The target is Tir chaperone family protein, a bacterial protein.

Target sequence: MVRHPEAPMENPKIAQVNNFIRQFSEQLGIPLRPVDESGFTYIARGSATLGINVFPEQNVLIFLAFIMDLPEKKQLPLFSKLLELNLLKTKDGAFAVDFTEKKIYLRALRGLEGLDYPEFVDLVRTLSEVADEWDDKLKAEFPS

Starting nanobody, numbered sequentially along the chain: EVQLVESGGGLVQAGGSLRLSCVASGISSLSISTAWYRQPPGNERDWVATILSDLTNYADSVKGRFTVSRDNAKNTLYLQMNSLEPEDTATYYCWDFIKDIWGQGTLVTVSS

Folding the sequences together gives this model.
Amino acid sequence: MVRHPEAPMENPKIAQVNNFIRQFSEQLGIPLRPVDESGFTYIARGSATLGINVFPEQNVLIFLAFIMDLPEKKQLPLFSKLLELNLLKTKDGAFAVDFTEKKIYLRALRGLEGLDYPEFVDLVRTLSEVADEWDDKLKAEFPS
Amino acid sequence: EVQLVESGGGLVQAGGSLRLSCVASGISSLSISTAWYRQPPGNERDWVATILSDLTNYADSVKGRFTVSRDNAKNTLYLQMNSLEPEDTATYYCWDFIKDIWGQGTLVTVSS
Repeated sequence: MVRHPEAPMENPKIAQVNNFIRQFSEQLGIPLRPVDESGFTYIARGSATLGINVFPEQNVLIFLAFIMDLPEKKQLPLFSKLLELNLLKTKDGAFAVDFTEKKIYLRALRGLEGLDYPEFVDLVRTLSEVADEWDDKLKAEFPS
Repeated sequence: EVQLVESGGGLVQAGGSLRLSCVASGISSLSISTAWYRQPPGNERDWVATILSDLTNYADSVKGRFTVSRDNAKNTLYLQMNSLEPEDTATYYCWDFIKDIWGQGTLVTVSS
């Protein structure tokens, strides 16, 4: 079997997630951006954008949504709020702080082994809803 | 305004090694998700490698030869390129996925 270097074969893990996205796009009746060769795509929902990254070597899928910049003041009350939300509201995801860039994200990591379409859709819907609801609420309560 | 600045490009013989660096200008930091792309002369820009936190992904053409890494203390993205081949000749760009900004590129020329 001969592979052509200029004609890329889609990685099986990327293909797996692309099949989910294609099915979801058909279910919604809305075109959705497929996962590109780097393993990346995104889905926009309301004010939030949910990034989706496939890492074939590690056999995982990462969901990442930007929420807000880390404010310089009132960080302890903000972190307490984020921990409370992680227990009560984020379901399969969690709010997280990137102290290097000083940004707050909603993040979920899911292994690709055994992931099926209904679970993928549930993750996308849940994480998009949480990000959309809380990005503006947290910015309003903890302004920069 | 934030700019990404690549460095470390140059002329190298086939089989050689080169290390590229990318930093954000000013007081900005590189985002948690960054990537390397390259544009061979007369061709489209091709994806090379992505890093998100401690997770990495590579184009098939560079697997085993190139390593992407990030030093958070230095706020620097690296691309270690080993066993270079003439087809690796290209302008290499770093890309900050979150900010959606590109560097101006650094030229790598691999002679046979």

Every structure and every outcome described here was computed by a model, and none has been checked at the bench.

The first variant carried Leu55→Pro, in the second binding loop (CDR2) of the nanobody. In the starting design, Leu55 sat against a mostly greasy patch of the target made up of Phe55, Val60 and Ile62, with Gln58 at its side. The variant scored far below the starting design, which stayed the running best. The model could not settle on a reliable way for it to dock, so there are no new contacts to describe. Proline is smaller than leucine and stiffens the backbone, and either property could have hurt here.

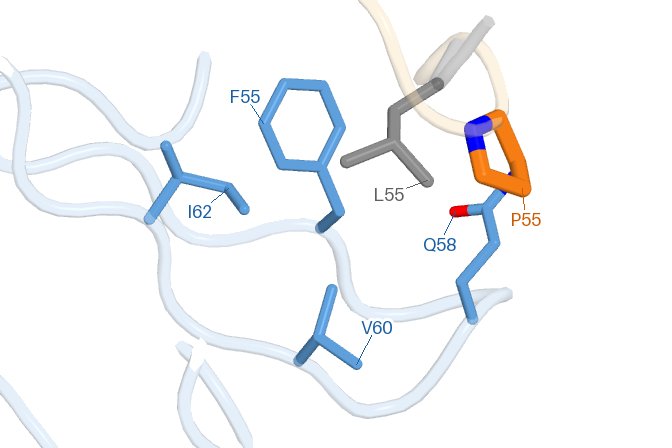
Leu55→Pro, with the old side chain in gray, the new one in orange and target residues Phe55, Gln58, Val60 and Ile62 in blue; the variant is laid onto the earlier design's pose. Throughout, dashed lines are the polar contacts of just the one model drawn; the text counts only contacts that most of the models share.

The next variant tried Leu55→Ala at the same position, again starting from a leucine packed against Phe55, Gln58, Val60 and Ile62. It too is predicted to be very harmful, and the starting design was kept. Once more the predicted docking was too uncertain to read contacts from. Alanine does not share proline's rigidity, but it is also smaller than leucine, so a loss of greasy bulk is an explanation that fits both swaps.

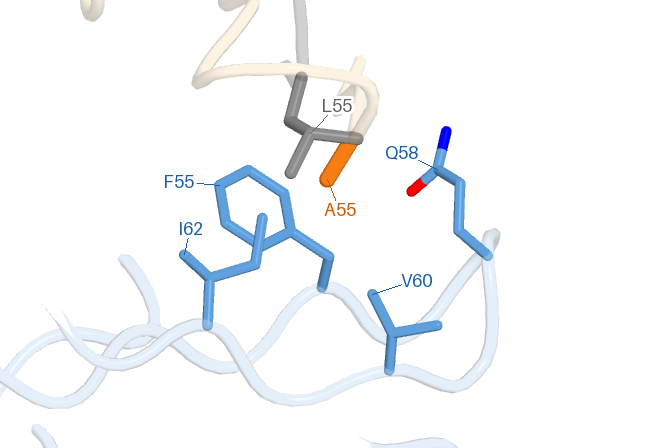
Leu55→Ala, shown with target residues Phe55, Gln58, Val60 and Ile62.

Thr50→Gln came next, also in CDR2. Thr50 was a minor player in the starting design, making only slight contact with the target's Ser38. Even so, the variant fell far below the running best and was dropped. The model gave no trustworthy placement for the complex. Glutamine is longer than threonine, and the extra length may have been hard to fit at the edge of the interface, though the old contacts alone would not have foretold so large a drop.

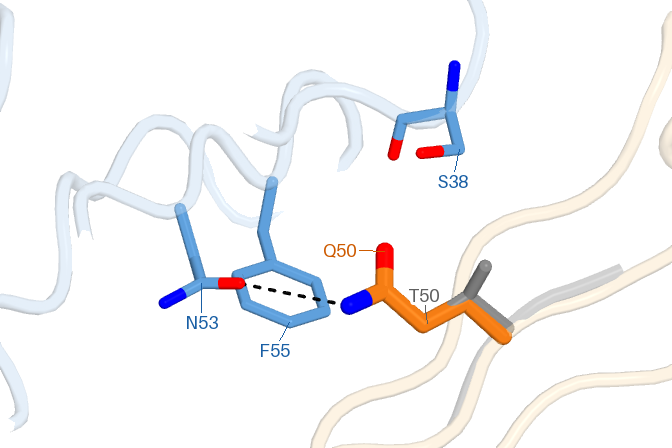
Thr50→Gln, shown with target residues Ser38, Asn53 and Phe55.

The following variant moved to the first binding loop (CDR1) with Ser33→Leu. Ser33 had no lasting contact with the target. The swap is predicted to be strongly harmful, and the starting design remained the running best. With no dependable docked structure, it is unclear what Leu33 would have touched. Leucine is larger and greasier than serine, so it may have disturbed its surroundings, but the contacts do not settle the matter.

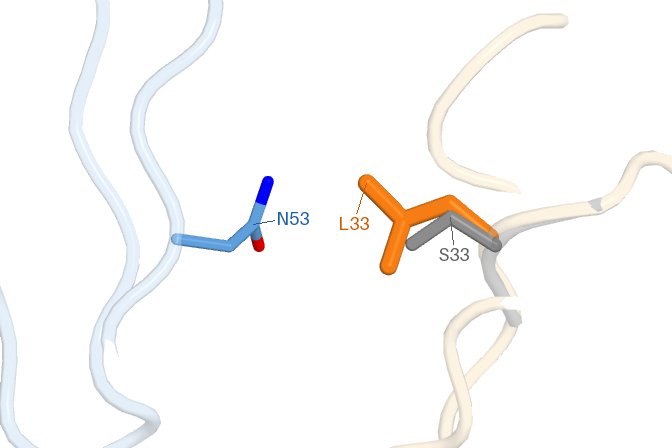
Ser33→Leu, laid onto the earlier design's pose, with target residue Asn53.

Thr50→Pro returned to the CDR2 position that lightly touched Ser38. This variant also scored far below the running best, so Thr50 stayed. The model again failed to commit to a binding arrangement. Proline is not longer than threonine in the way glutamine is, so size cannot be the whole story at this position. What the two failed swaps share is the loss of threonine's compact, branched side chain with its hydroxyl.

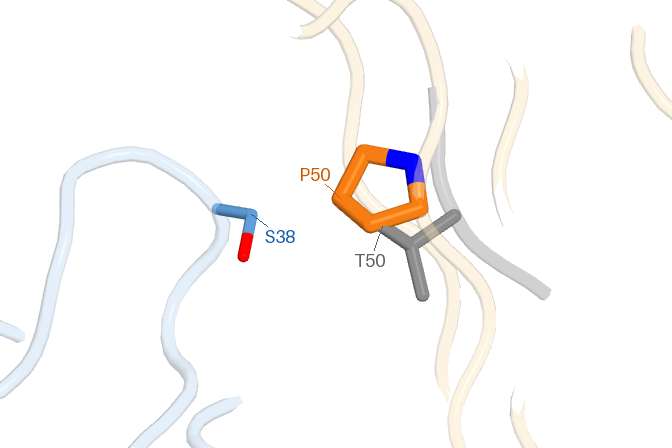
Thr50→Pro, laid onto the earlier design's pose, with target residue Ser38.

Phe97→His changed the third binding loop (CDR3). Phe97 packed against Phe40, an aromatic residue on a strand of the target. This variant scored far above the starting design and became the running best, so His97 was carried forward. His97 still packed against Phe40. Around it, the binder's Thr50 now packed on Phe55 and Trp95 on Phe40, while Asn57 lost its hydrogen bond to the backbone of Ser38. Histidine keeps an aromatic ring but is more polar than phenylalanine, which may suit this spot better; the contacts by themselves do not account for so large a gain.

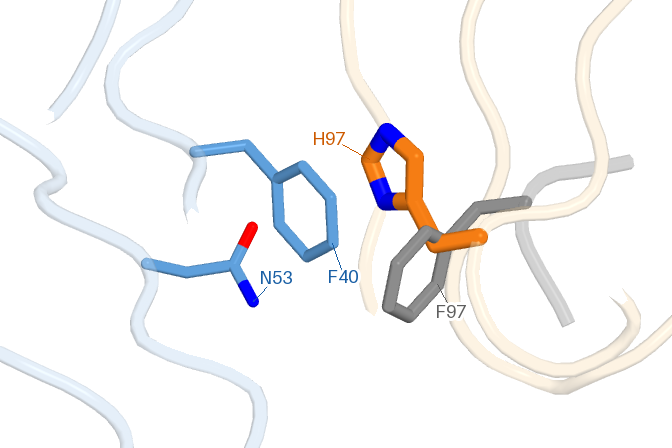
Phe97→His, shown with target residues Phe40 and Asn53.

With His97 in place, the next variant added Asp100→Lys, further along CDR3. Asp100 had no steady contact with the target. The variant scored above the running best and replaced it, so Lys100 was kept as well. Lys100 made no steady contact either. Elsewhere, Ser29 gained a hydrogen bond to the backbone of Thr100, the backbone of Trp47 gained one to Glu37, and Asn57 recovered its bond to the backbone of Ser38. In exchange, the packing of Thr50 on Phe55, Asn72 on Thr100 and Trp95 on Phe40 was lost. The swap turned a negative charge into a positive one, and the target has acidic residues at this interface, so a charge effect acting at a distance is possible, though no direct contact shows it.

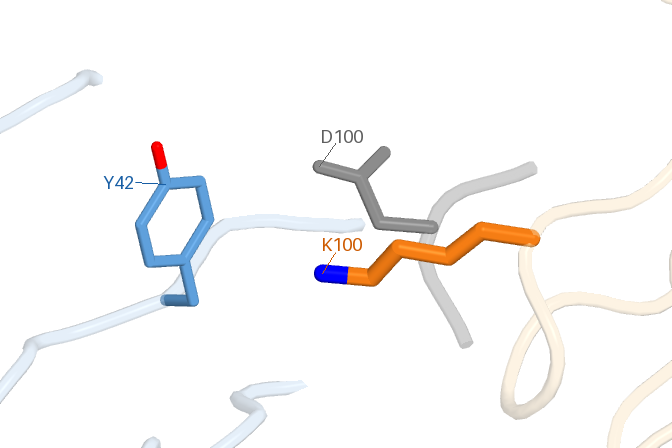
Asp100→Lys, shown with target residue Tyr42.

Leu55→Pro was then tried on this new background, where Leu55 still packed on Phe55, Gln58, Val60 and Ile62. It scored far below the running best, and leucine stayed. This time the model did produce a readable complex. Pro55 kept its packing on Phe55, Gln58 and Ile62 but lost Val60, and the hydrogen bond from the backbone of Trp47 to Glu37 disappeared. The smaller side chain probably filled the greasy patch less well, which agrees with the earlier alanine result.

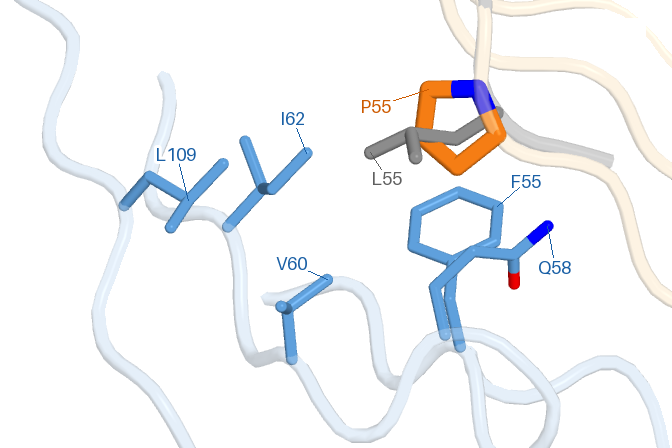
Leu55→Pro on the newer background, shown with target residues Phe55, Gln58, Val60, Ile62 and Leu109.

Leu52→Asp, also in CDR2, replaced a leucine that packed on Asn53, Phe55 and Ile62. The variant scored about level with the running best, so the swap is predicted to be harmless, but it was not carried forward. Asp52 kept contact with Phe55 and formed a salt bridge with the target's Arg107. Thr50 also packed on Phe55 and Ile98 on Leu64, while Ile32 let go of Tyr105. The new charge pairing may have made up for the lost greasy contact.

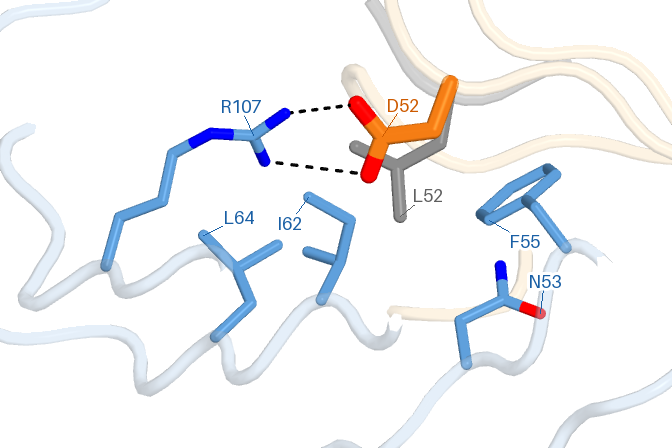
Leu52→Asp, shown with target residues Asn53, Phe55, Ile62, Leu64 and Arg107.

Ile32→Ser came next, in CDR1. Ile32 packed against Tyr105, on a strand of the target. The variant fell far below the running best, and isoleucine was retained. Ser32 made only fleeting contact with Asp98 and Glu101, and the neighboring Ser29 lost its packing on Glu101. Serine is small and polar, so it probably could not replace the greasy surface that isoleucine offered to the tyrosine ring.

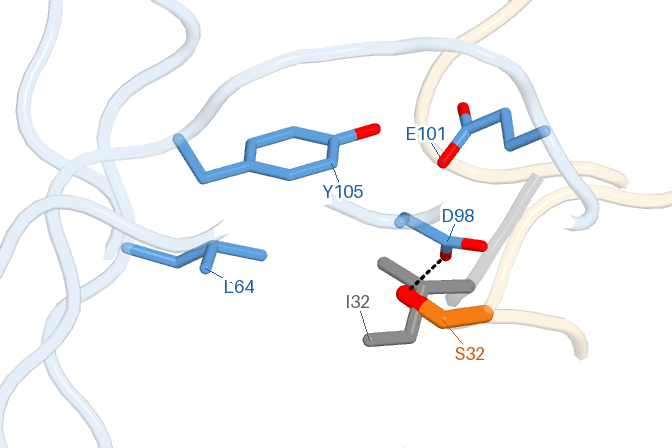
Ile32→Ser, shown with target residues Leu64, Asp98, Glu101 and Tyr105.

One position earlier, Ser31→Ile replaced a serine that was hydrogen bonded to the target's Glu101. This swap is predicted to be very harmful, and Ser31 stayed. Ile31 did little more than graze Asp98. Ser29 shifted its bonding, gaining a hydrogen bond to Asp98 and another from its own backbone to Glu101 but losing the one to the backbone of Thr100. Ile32 now packed on Leu64, and Asn57 lost its bond to the backbone of Ser38. Isoleucine's side chain cannot hydrogen bond, so it was likely a poor match for this acidic corner of the target.

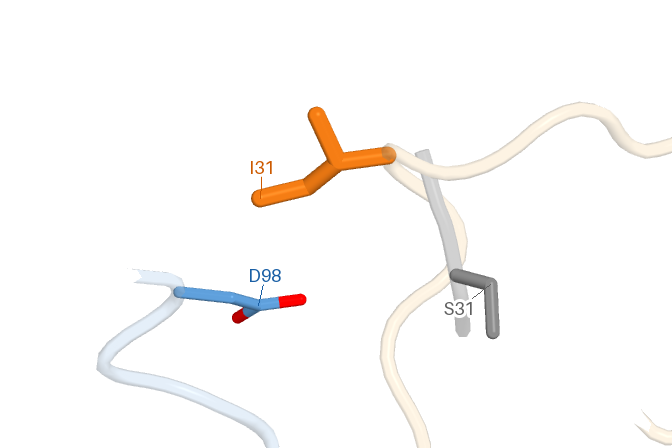
Ser31→Ile, with the earlier binder laid onto the new pose, and target residue Asp98.

Ser33→Trp went back to the CDR1 position that had no steady contact with the target. The variant scored above the running best and took its place, so Trp33 joined His97 and Lys100. Trp33 packed on Phe40, Gly51, Ile52, Asn53 and Leu64, and it hydrogen bonded to Asn53. The costs were the hydrogen bond from Trp47's backbone to Glu37 and the packing of Leu52 on Asn53. A broad aromatic side chain that can also hydrogen bond seems to have put an idle position to work.

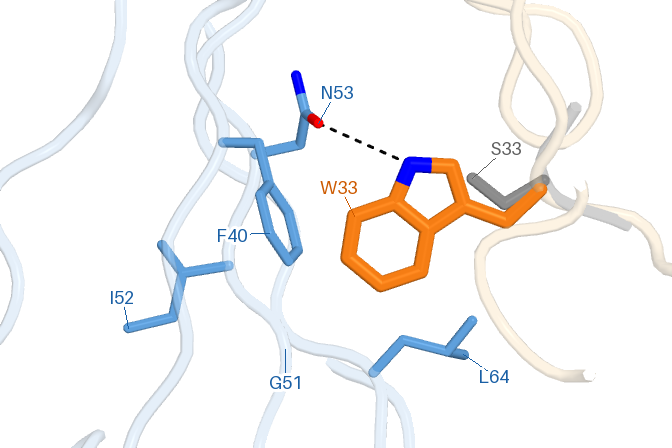
Ser33→Trp, shown with target residues Phe40, Gly51, Ile52, Asn53 and Leu64.

Trp33→Phe then tested a smaller aromatic side chain in place of the tryptophan that covered those five residues. The variant scored below the running best, so Trp33 stayed. Phe33 packed only on Phe40 and Asn53 and made no hydrogen bond to Asn53, although Thr50 gained packing on Phe55. Phenylalanine is smaller and its side chain cannot hydrogen bond, so lost coverage, the lost bond or both could explain the drop.

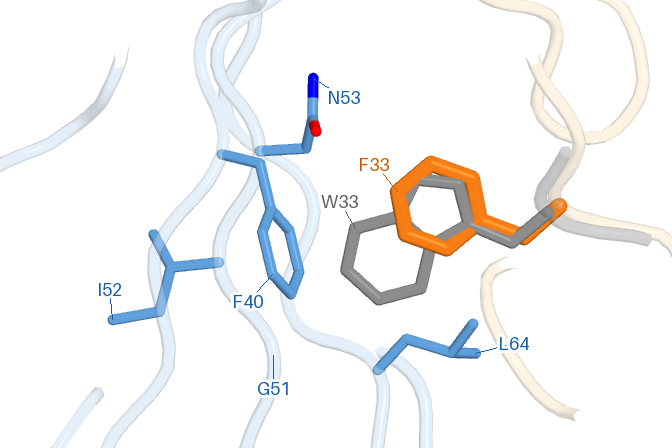
Trp33→Phe, shown with target residues Phe40, Gly51, Ile52, Asn53 and Leu64.

Trp33→Asn replaced the same broad aromatic contact with a small polar side chain. This variant also scored below the running best, and tryptophan was kept. Asn33 held on to the hydrogen bond with Asn53 but lost all the packing. Ser31 regained its hydrogen bond to Glu101 and Leu52 its packing on Asn53, while Ile98 came away from Tyr105. The bond to Asn53 was evidently not enough in the model, which suggests that tryptophan's broad surface matters too.

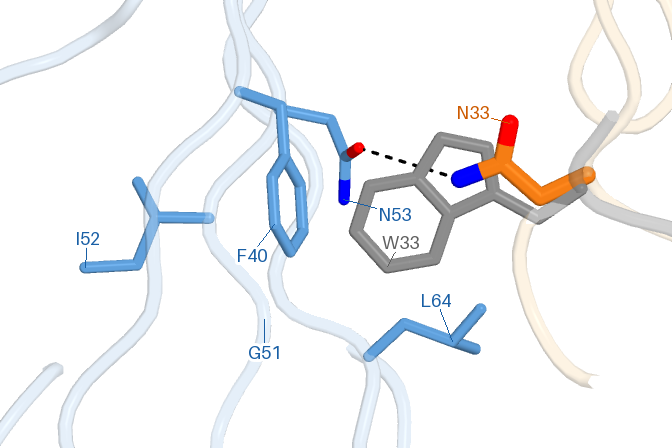
Trp33→Asn, shown with target residues Phe40, Gly51, Ile52, Asn53 and Leu64.

Ser29→Gly, in CDR1, removed a side chain that packed on the target's Glu101. The variant scored about the same as the running best; the swap is predicted to be harmless and was not adopted. Gly29 only brushed Glu101. Thr50 gained packing on Phe55, while Lys63 lost its salt bridge with Glu57. Glycine has almost no side chain to offer, so the serine's contact was probably worth little in this setting.

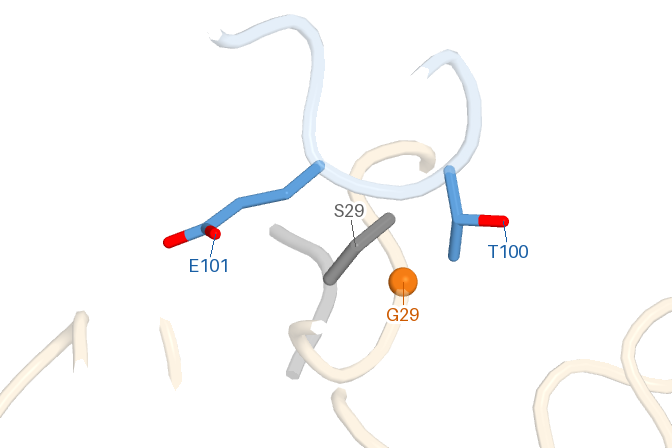
Ser29→Gly, shown with target residues Thr100 and Glu101.

The best design overall therefore carried Ser33→Trp + Phe97→His + Asp100→Lys, and it scored far above the starting nanobody.

Final nanobody: EVQLVESGGGLVQAGGSLRLSCVASGISSLSIWTAWYRQPPGNERDWVATILSDLTNYADSVKGRFTVSRDNAKNTLYLQMNSLEPEDTATYYCWDHIKKIWGQGTLVTVSS

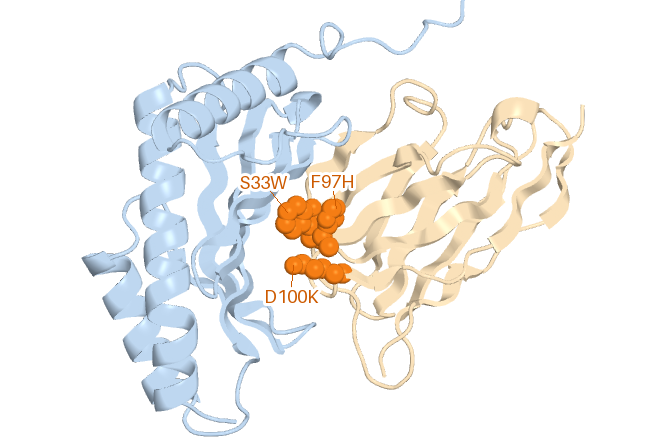
The whole final complex, with the target in pale blue, the binder in pale orange and the side chains that differ from the start shown as orange spheres.

Taken together, the predictions favor a binder that meets this target with greasy bulk at its center and polar or charged groups around it. Position 55 calls for leucine against Phe55, Val60 and Ile62; the smaller alanine and proline both did badly. Position 32 wants a greasy side chain such as isoleucine near Tyr105, not serine. Position 33 is best filled by tryptophan, which combines wide packing with a hydrogen bond to Asn53; phenylalanine and asparagine each kept only part of that. Leucine there failed too, but on the earlier background, so that comparison is less direct.

Beside Glu101, position 31 favors a small side chain that can hydrogen bond, such as serine, over a greasy one. Position 97 favors histidine over phenylalanine against Phe40, and position 100 favors lysine over aspartate, though the contacts explain neither preference well. Threonine should be left alone at position 50, where both replacements failed for reasons that remain unclear. Positions 29 and 52 look more forgiving: glycine and aspartate, respectively, cost little. Lys63 opposite Glu57, Lys99 opposite Glu101 and Asn57 beside Ser38 also appear in the final modelled interface, but they were never varied, so their importance is still an open question.